# Side-chain edits to a minibinder against a parabasalid acetyltransferase

Target, a GNAT family acetyltransferase from Parabasalia (possibly a single domain): MVSINRWSLDDIWHYSRVNIDPWTETYSIPFYMYYTILWPELAWTTRNNDGNIVGYIIGQADTSTKGEEKGHVTAVTIAEDNRRTGLATLLMGLLEKASDEYFKAQFVDLFVRPTNHSAQTMYNKMGYTLYRTIINYYATLNEDGYDMRKSMPRDDKKKFMIPLPRPVTADELDWKIKH

Starting binder, 77 residues: MSDELLKKLRKQLEKALKDSKGSEDSAWALMEVFIEFVEENPDLSREEIKKLFKLYMKFYFKVAGDKAKEAFERFFE

The two are predicted to dock like this:
């Protein structure tokens, strides 16, 4: 059995200190503080019966352009032994609902490595599709990034999911976050 | 946002850094001060919190090192 919780001070401290793993995009204490404080509506943890965090999601929203409001999955992570249990789908759904309800989002997007086929398949099953390629987004890996999108219900014609044919650079992105 | 809030946070961060011992204790204390400060000021806008967070980052990097500082500052330009 797992529980869904908001991020706490203890969660930020313990998770950020233990999970310095380059393959899972481990982040510093200030990274987790920034997103969990600024967009608490888009941030959740899951815990097992022992009280250990086994997954989390962090996001952000941009409402600066009317009619183009959007949410972003900044990070979603499920512990290896808890993968394929539907936790990622659950966390993504919470972020999507909050993006729609609190921020009036037209779509939610995320970035994924082109070589991460497992994650791409999972996002595709959730309704995300490739929107554009971001040249050298994962610069430390010399790897492009895939920008995948899913329209929220208010974008009923799915106009924000129509793919762009031209790759873009990281400087052209609406989101300031790398890694 | 008023300069008084920035000055108040700065004083609390300075005290936390002064009262703590070693980089780990200081990192915890700085984090706790910032989170409590935001909770005590619920009327702050996201833009105001971002400005306060930049101040927190200056203190955090006194205990964290330059590499993390460079990467993180690019996110908040």
């Amino acid at each position: 059995m797992v529980s869904i919780n908001r991020w706490s001070l203890d969660d930020i401290w313990h998770y950020s200190r233990v999970n310095i793993d380059p393959w899972t995009e481990t982040y510093s204490i200030p990274f987790y503080m920034y997103y969990t404080i600024l967009w608490p509506e888009l941030a959740w943890t899951t815990r097992n019966n022992d009280g250990n965090i086994v997954g989390y999601i962090i996001g952000q929203a941009d409402t600066s352009t009317k009619g183009e409001e959007k949410g972003h999955v900044t990070a979603v992570t499920i512990a290896e032994d808890n993968r394929r249990t539907g936790l990622a789908t659950l966390l993504m759904g919470l972020l999507e609902k909050a993006s729609d309800e609190y921020f009036k989002a037209q779509f939610v997007d995320l970035f994924v490595r082109p070589t991460n086929h497992s994650a791409q398949t999972m996002y595709n099953k959730m309704g995300y599709t490739l929107y554009r390629t971001i040249i050298n987004y994962y610069a430390t890996l010399n790897e492009d990034g895939y920008d995948m999108r899913k329209s929220m219900p208010r974008d009923d014609k799915k106009k924000f999911m129509i793919p762009l044919p031209r790759p873009v650079t990281a400087d052209e992105l609406d989101w300031k976050i790398k890694h | 946002m008023s300069d008084e809030l920035l000055k108040k946070l700065r004083k609390q961060l300075e005290k936390a850094l002064k009262d703590s011992k070693g980089s780990e204790d200081s990192a915890w204390a700085l984090m706790e001060v910032f989170i409590e400060f935001v909770e005590e000021n619920p009327d702050l806008s996201r833009e105001e919190i971002k400005k306060l967070f930049k101040l927190y980052m200056k203190f955090y990097f006194k205990v964290a090192g330059d590499k993390a500082k460079e990467a993180f500052e690019r996110f908040f330009e």

The site was largely helical and hydrophobic. Binder helix 2 lay across target L9, I12, W13, M33 and I37, reaching R17. Helix 3 ran from target P30 past Y34 to L38 and the loop bearing W39 and E41, with helix 4 alongside. All structures and binding outcomes here were computed, not measured. Each candidate was built on and compared with the current lead, initially the starting binder.

## 1. I35L

Binder I35, in helix 2, rested against target L9. The model estimated that I35L diminished binding, and it was dropped. Leucine traded L9 for target I12, W13, M33 and I37, while binder E32 lost L9 and M31 lost I12. The different branching may have unsettled neighbouring side chains.

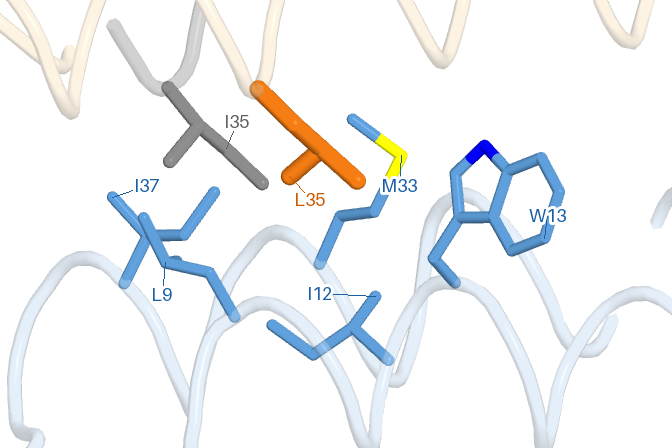
I35L (old side chain gray, new orange) beside target L9, I12, W13, M33 and I37 (blue). Only one of the repeated predictions is pictured each time, with dashes for its possible hydrogen bonds; the text goes by what most predictions agree on, which may be fewer bonds.

## 2. R46M

Binder R46, in helix 3, formed a salt bridge with target E41, hydrogen-bonded to the L38 backbone and lay against L38, W39 and F103. The predicted result was much poorer binding, so arginine stayed. The variant could not be placed reliably on the target, probably because methionine supplies neither the charge nor the hydrogen-bond donor.

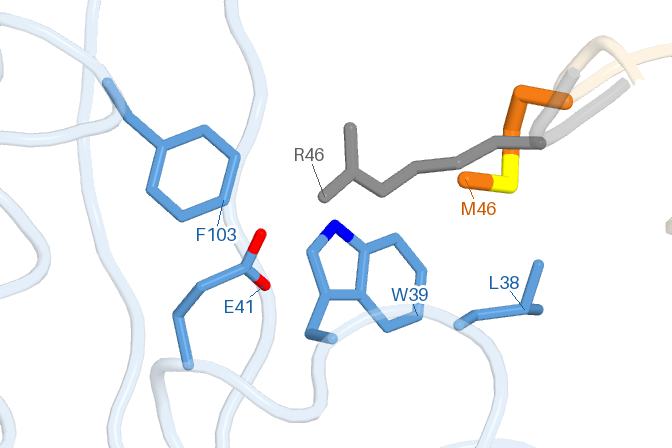
R46M laid onto the earlier design's pose, with target L38, W39, E41 and F103.

## 3. Y60N

Binder Y60, in helix 3, leaned on target P30. Y60N was judged a loss for predicted binding and set aside. Asparagine only grazed P30, suggesting that a small amide could not replace an aromatic face against the proline ring.

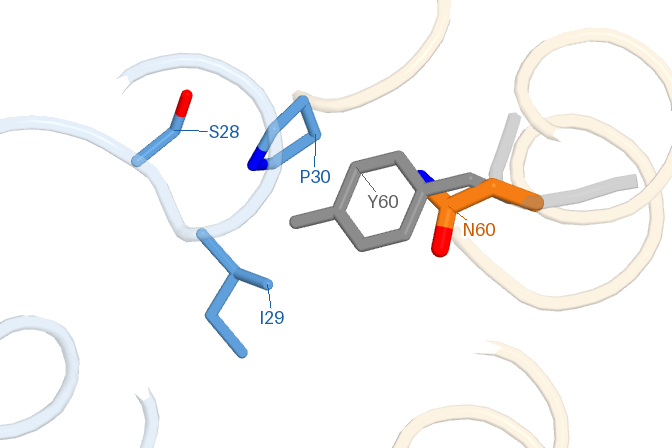
Y60N near target S28, I29 and P30.

## 4. I49Q

Binder I49, in helix 3, contacted target L38. For the I49Q variant, computed binding strength shrank sharply, and the current lead stood. No dependable pose emerged to explain this, though glutamine may offer too little nonpolar chain to cover L38.

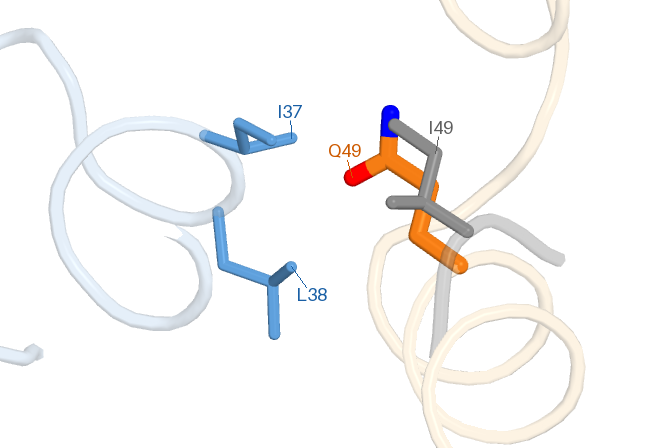
I49Q near target I37 and L38.

## 5. R46V and Y56E

Binder R46 tied helix 3 to target L38 and E41, while Y56 covered P30 and M33. With both edits, the modelled hold loosened greatly, and neither was kept. The binder docked differently, with V46 just brushing target W13 and E56 finding no stable partner. Losing the salt bridge and putting a charge against a nonpolar patch could each have contributed.

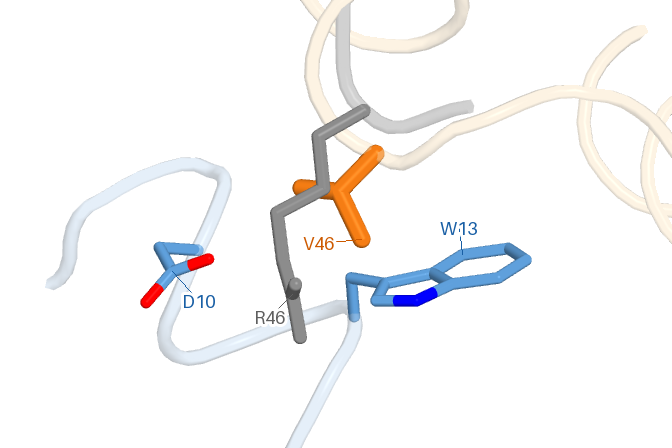
R46V, with the old binder laid onto the new pose, near target D10 and W13.

## 6. Y56W

Binder Y56 sat over target P30 and M33. Once tryptophan was in place, predicted affinity was higher, and this candidate became the current lead. W56 kept both partners; binder I35 gained target M33, and F61 took up a P30 contact as M57 lost one. The broader indole probably covered this hydrophobic patch more fully.

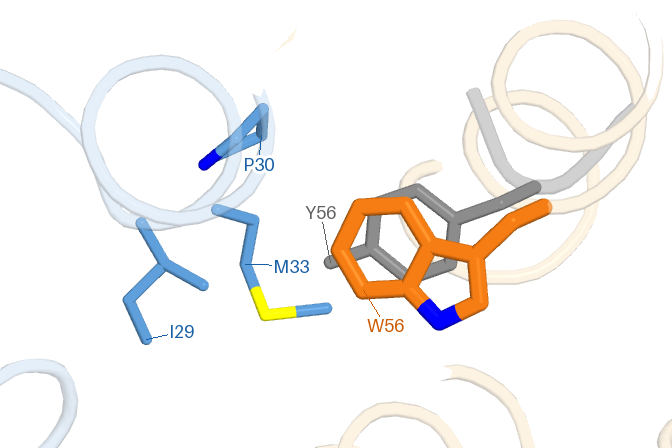
Y56W with target I29, P30 and M33.

## 7. A27M and W28Y

In helix 2, binder A27 touched target W13, and W28 touched L9, D10 and W13. The model estimated that the pair boosted binding, and both were carried forward. M27 lay against W13, while Y28 retained L9 and W13 and hydrogen-bonded to D10. That bond, methionine's larger nonpolar surface, or both may have been responsible.

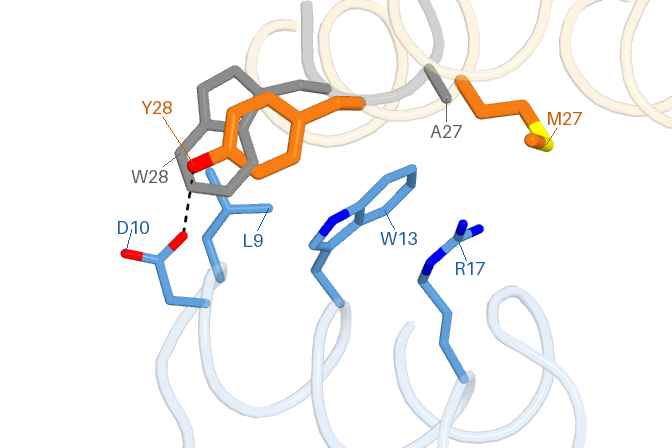
W28Y and A27M with target L9, D10, W13 and R17.

## 8. K50F, F53W, W56Y and F75Q

Binder K50 contacted target Y34 and L38; F53 and W56 shared P30 and M33, with F53 also reaching Y34; and F75, in helix 4, met Y27, F31 and K178. The net prediction was far poorer binding, and the set was discarded. W53 hydrogen-bonded to the target P30 backbone and Q75 to E25, but W53 lost M33, F50 lost L38, and helix 2 shed contacts with W13 and M33. Thinner hydrophobic packing and the reversal of Y56W were plausible causes, though no edit was isolated.

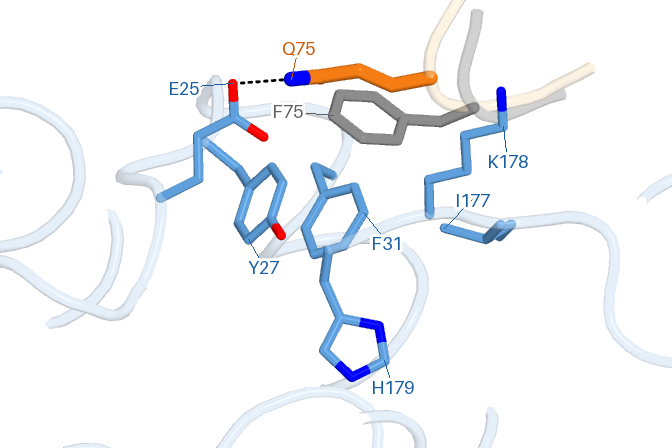
F75Q with target E25, Y27, F31 and K178.

## 9. F72V

Binder F72, in helix 4, bordered target P30 and F31. F72V was rated about neutral for predicted binding and was not adopted. Valine kept only P30, and nearby contacts shuffled, with binder M57 replacing F61 at P30. These adjustments may have offset the missing ring.

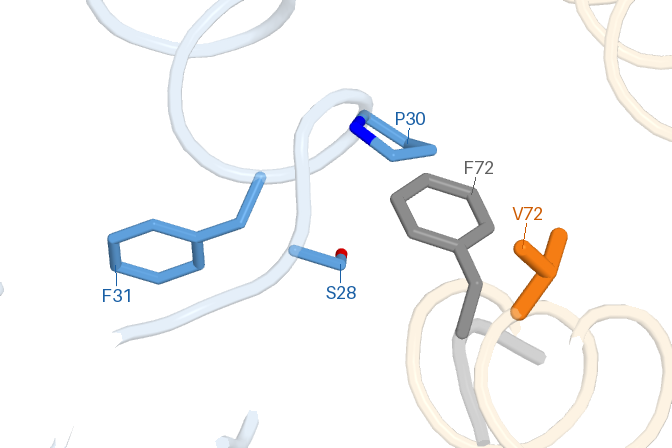
F72V with target S28, P30 and F31.

## 10. E24M, I35M, R46Q and Y60Q

Binder E24 formed a salt bridge with target R17, as R46 did with E41; I35 touched L9 and M33, and Y60 touched I29 and P30. For this variant, computed binding strength fell steeply, leaving the current lead in place. The pose shifted, both salt bridges vanished and Q60 disengaged, although M35 kept its partners and Q46 still hydrogen-bonded to the target L38 backbone. The lost charge pairs were a likely, but unseparated, cause.

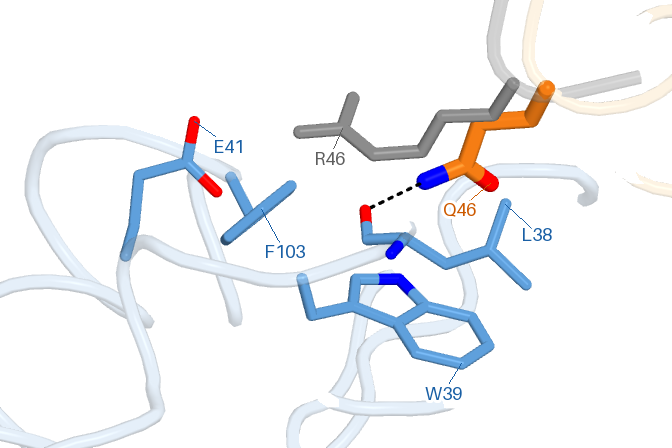
R46Q with target L38, W39, E41 and F103.

## 11. S26A

Binder S26, in helix 2, had no consistent contact with the target. With S26A, the modelled hold was essentially unchanged, and serine was retained. Alanine made no lasting contact either, as expected for a position outside the interface.

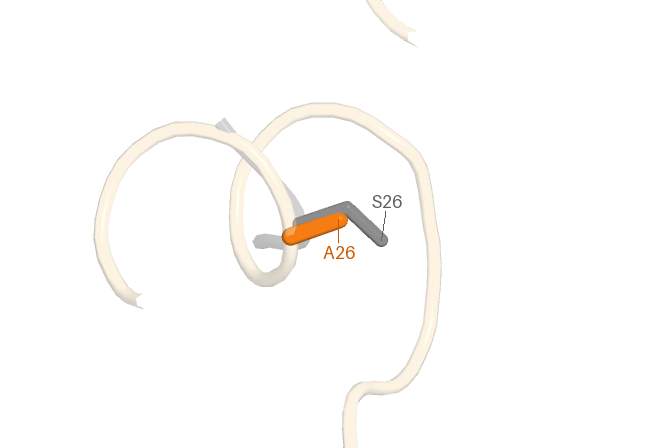
S26A, with no target residue close enough to be drawn.

## 12. I49K and K50F

Binder I49 and K50 both touched target L38, and K50 also reached Y34. Once both edits were made, predicted affinity stayed about level, and the current lead was kept. F50 held the same partners, while K49 lay along target I37 and L38 and hydrogen-bonded to the I37 backbone. Unlike glutamine, lysine may be long enough to cover L38 with its hydrocarbon stem and still place its polar tip usefully.

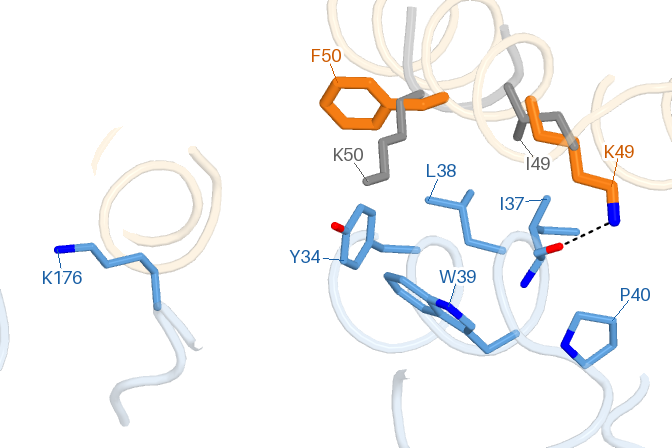
K50F and I49K with target Y34, I37, L38 and W39.

## 13. F76L

Binder F76, near the end of helix 4, rested on target Y34. The model estimated that F76L hardly changed binding, so it was not taken up. Leucine met target I177 instead, suggesting that this edge position could exchange one nonpolar contact for another.

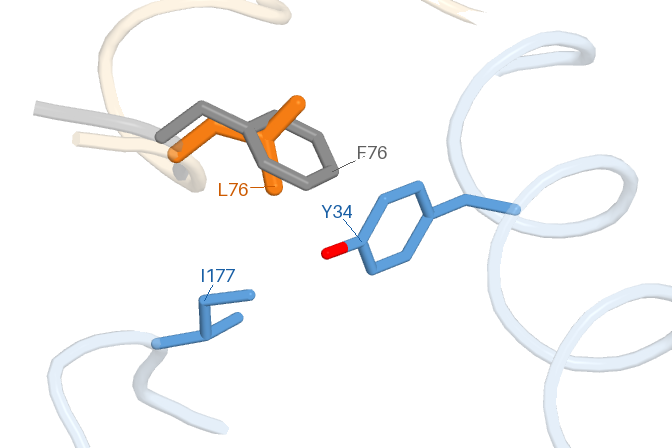
F76L with target Y34 and I177.

## 14. E24Q and R46M

Binder E24 and R46 paired with target R17 and E41, respectively. The overall prediction was much poorer binding, and both edits were rejected. Q24 kept only target W13, and M46 kept L38 and W39 without the backbone hydrogen bond or salt bridge. As with the earlier R46M, nonpolar contact apparently could not substitute for arginine; the share due to E24Q remained unknown.

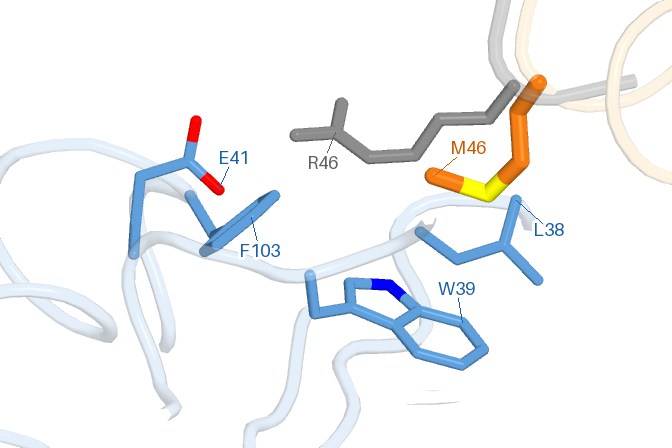
R46M with target L38, W39, E41 and F103.

## 15. M27F, Y28W, F61I and F75E

Binder M27 touched target W13, Y28 hydrogen-bonded to D10, F61 met P30, and F75 contacted Y27, F31 and K178. The set was judged a setback for predicted binding and left behind. F27 stayed on target W13 and E75 hydrogen-bonded to S28, but W28 lacked the D10 bond and I61 left the interface. These losses may have outweighed the new bonding.

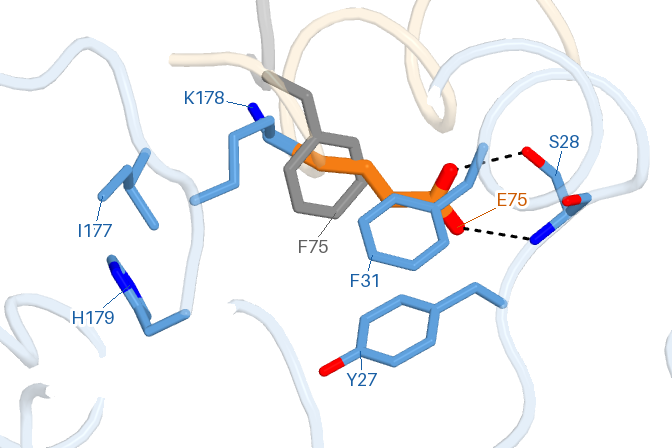
F75E with target Y27, S28, F31 and K178.

## 16. F34L, I49K, F53W and F75K

Binder F34, in helix 2, touched target M33 and I37; I49 touched L38; F53 spanned P30, M33 and Y34; and F75 met Y27, F31 and K178. For this variant, computed binding strength grew, and it became the current lead. L34 kept its partners, K75 disengaged, and binder W56 gained target I29. K49 and W53 hydrogen-bonded to the target backbone at I37 and P30, respectively, with W53 retaining M33, unlike in candidate 8. Adding these bonds while preserving the central packing probably helped, although no single edit could be credited.

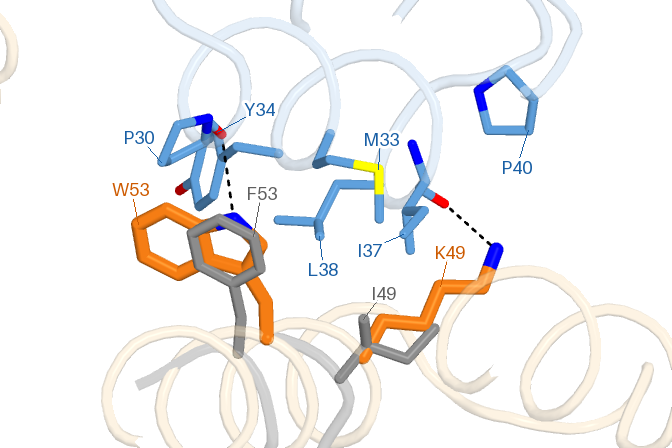
F53W and I49K with target P30, M33, Y34, I37 and L38.

## 17. E24D and L34M

Binder E24 contacted target W13 and paired with R17, while L34 touched M33 and I37. With these edits, the modelled hold barely changed, and neither was adopted. D24 preserved the salt bridge and M34 the same hydrophobic partners, though binder R46 no longer nestled against target L38. Conserved charge and nonpolar character probably explained the tolerance.

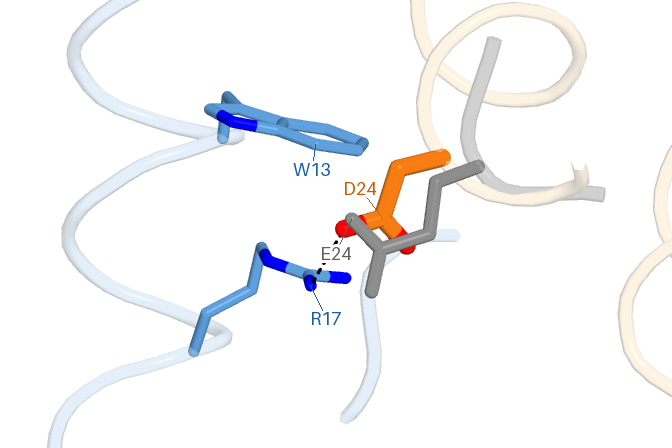
E24D with target W13 and R17.

## Final design

Candidate 16 was the best overall, carrying A27M, W28Y, F34L, I49K, F53W, Y56W and F75K. It was predicted to bind far better than the start, through a confidently modelled interface.

Final sequence: MSDELLKKLRKQLEKALKDSKGSEDSMYALMEVLIEFVEENPDLSREEKKKLWKLWMKFYFKVAGDKAKEAFERKFE

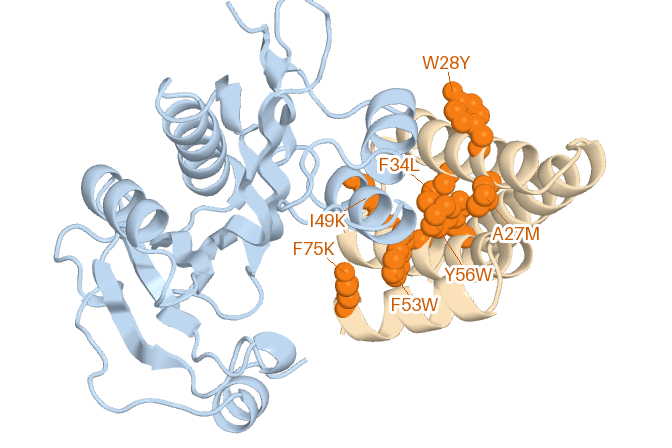
The final complex, with the target pale blue, the binder pale orange and side chains that differ from the start as orange spheres.

## What the predictions favored

The predictions favored arginine at binder position 46, bridging to target E41 and bonding to the L38 backbone; every candidate that replaced it fared far worse. At the other end, either glutamate or aspartate at 24 paired with target R17.

Between them, the target favored hydrophobic cover. Around target P30 and M33, this meant binder aromatics: tryptophan at 56, tyrosine at 60 and, in combination with other edits, tryptophan at 53. Over target L9, W13, M33 and I37, it meant nonpolar binder residues at 27, 31, 34 and 35, with Y28 bonding to target D10. Binder position 49 accepted isoleucine or, in the combinations tried, lysine against target L38. Positions 26, 72 and 76 tolerated the edits tested, and 75 needed no target contact in the final design.

The predictions argued against removing R46, glutamine at 49, a polar amide at 60 and leucine at 35. Extra contacts or hydrogen bonds did not reliably help when existing packing was lost.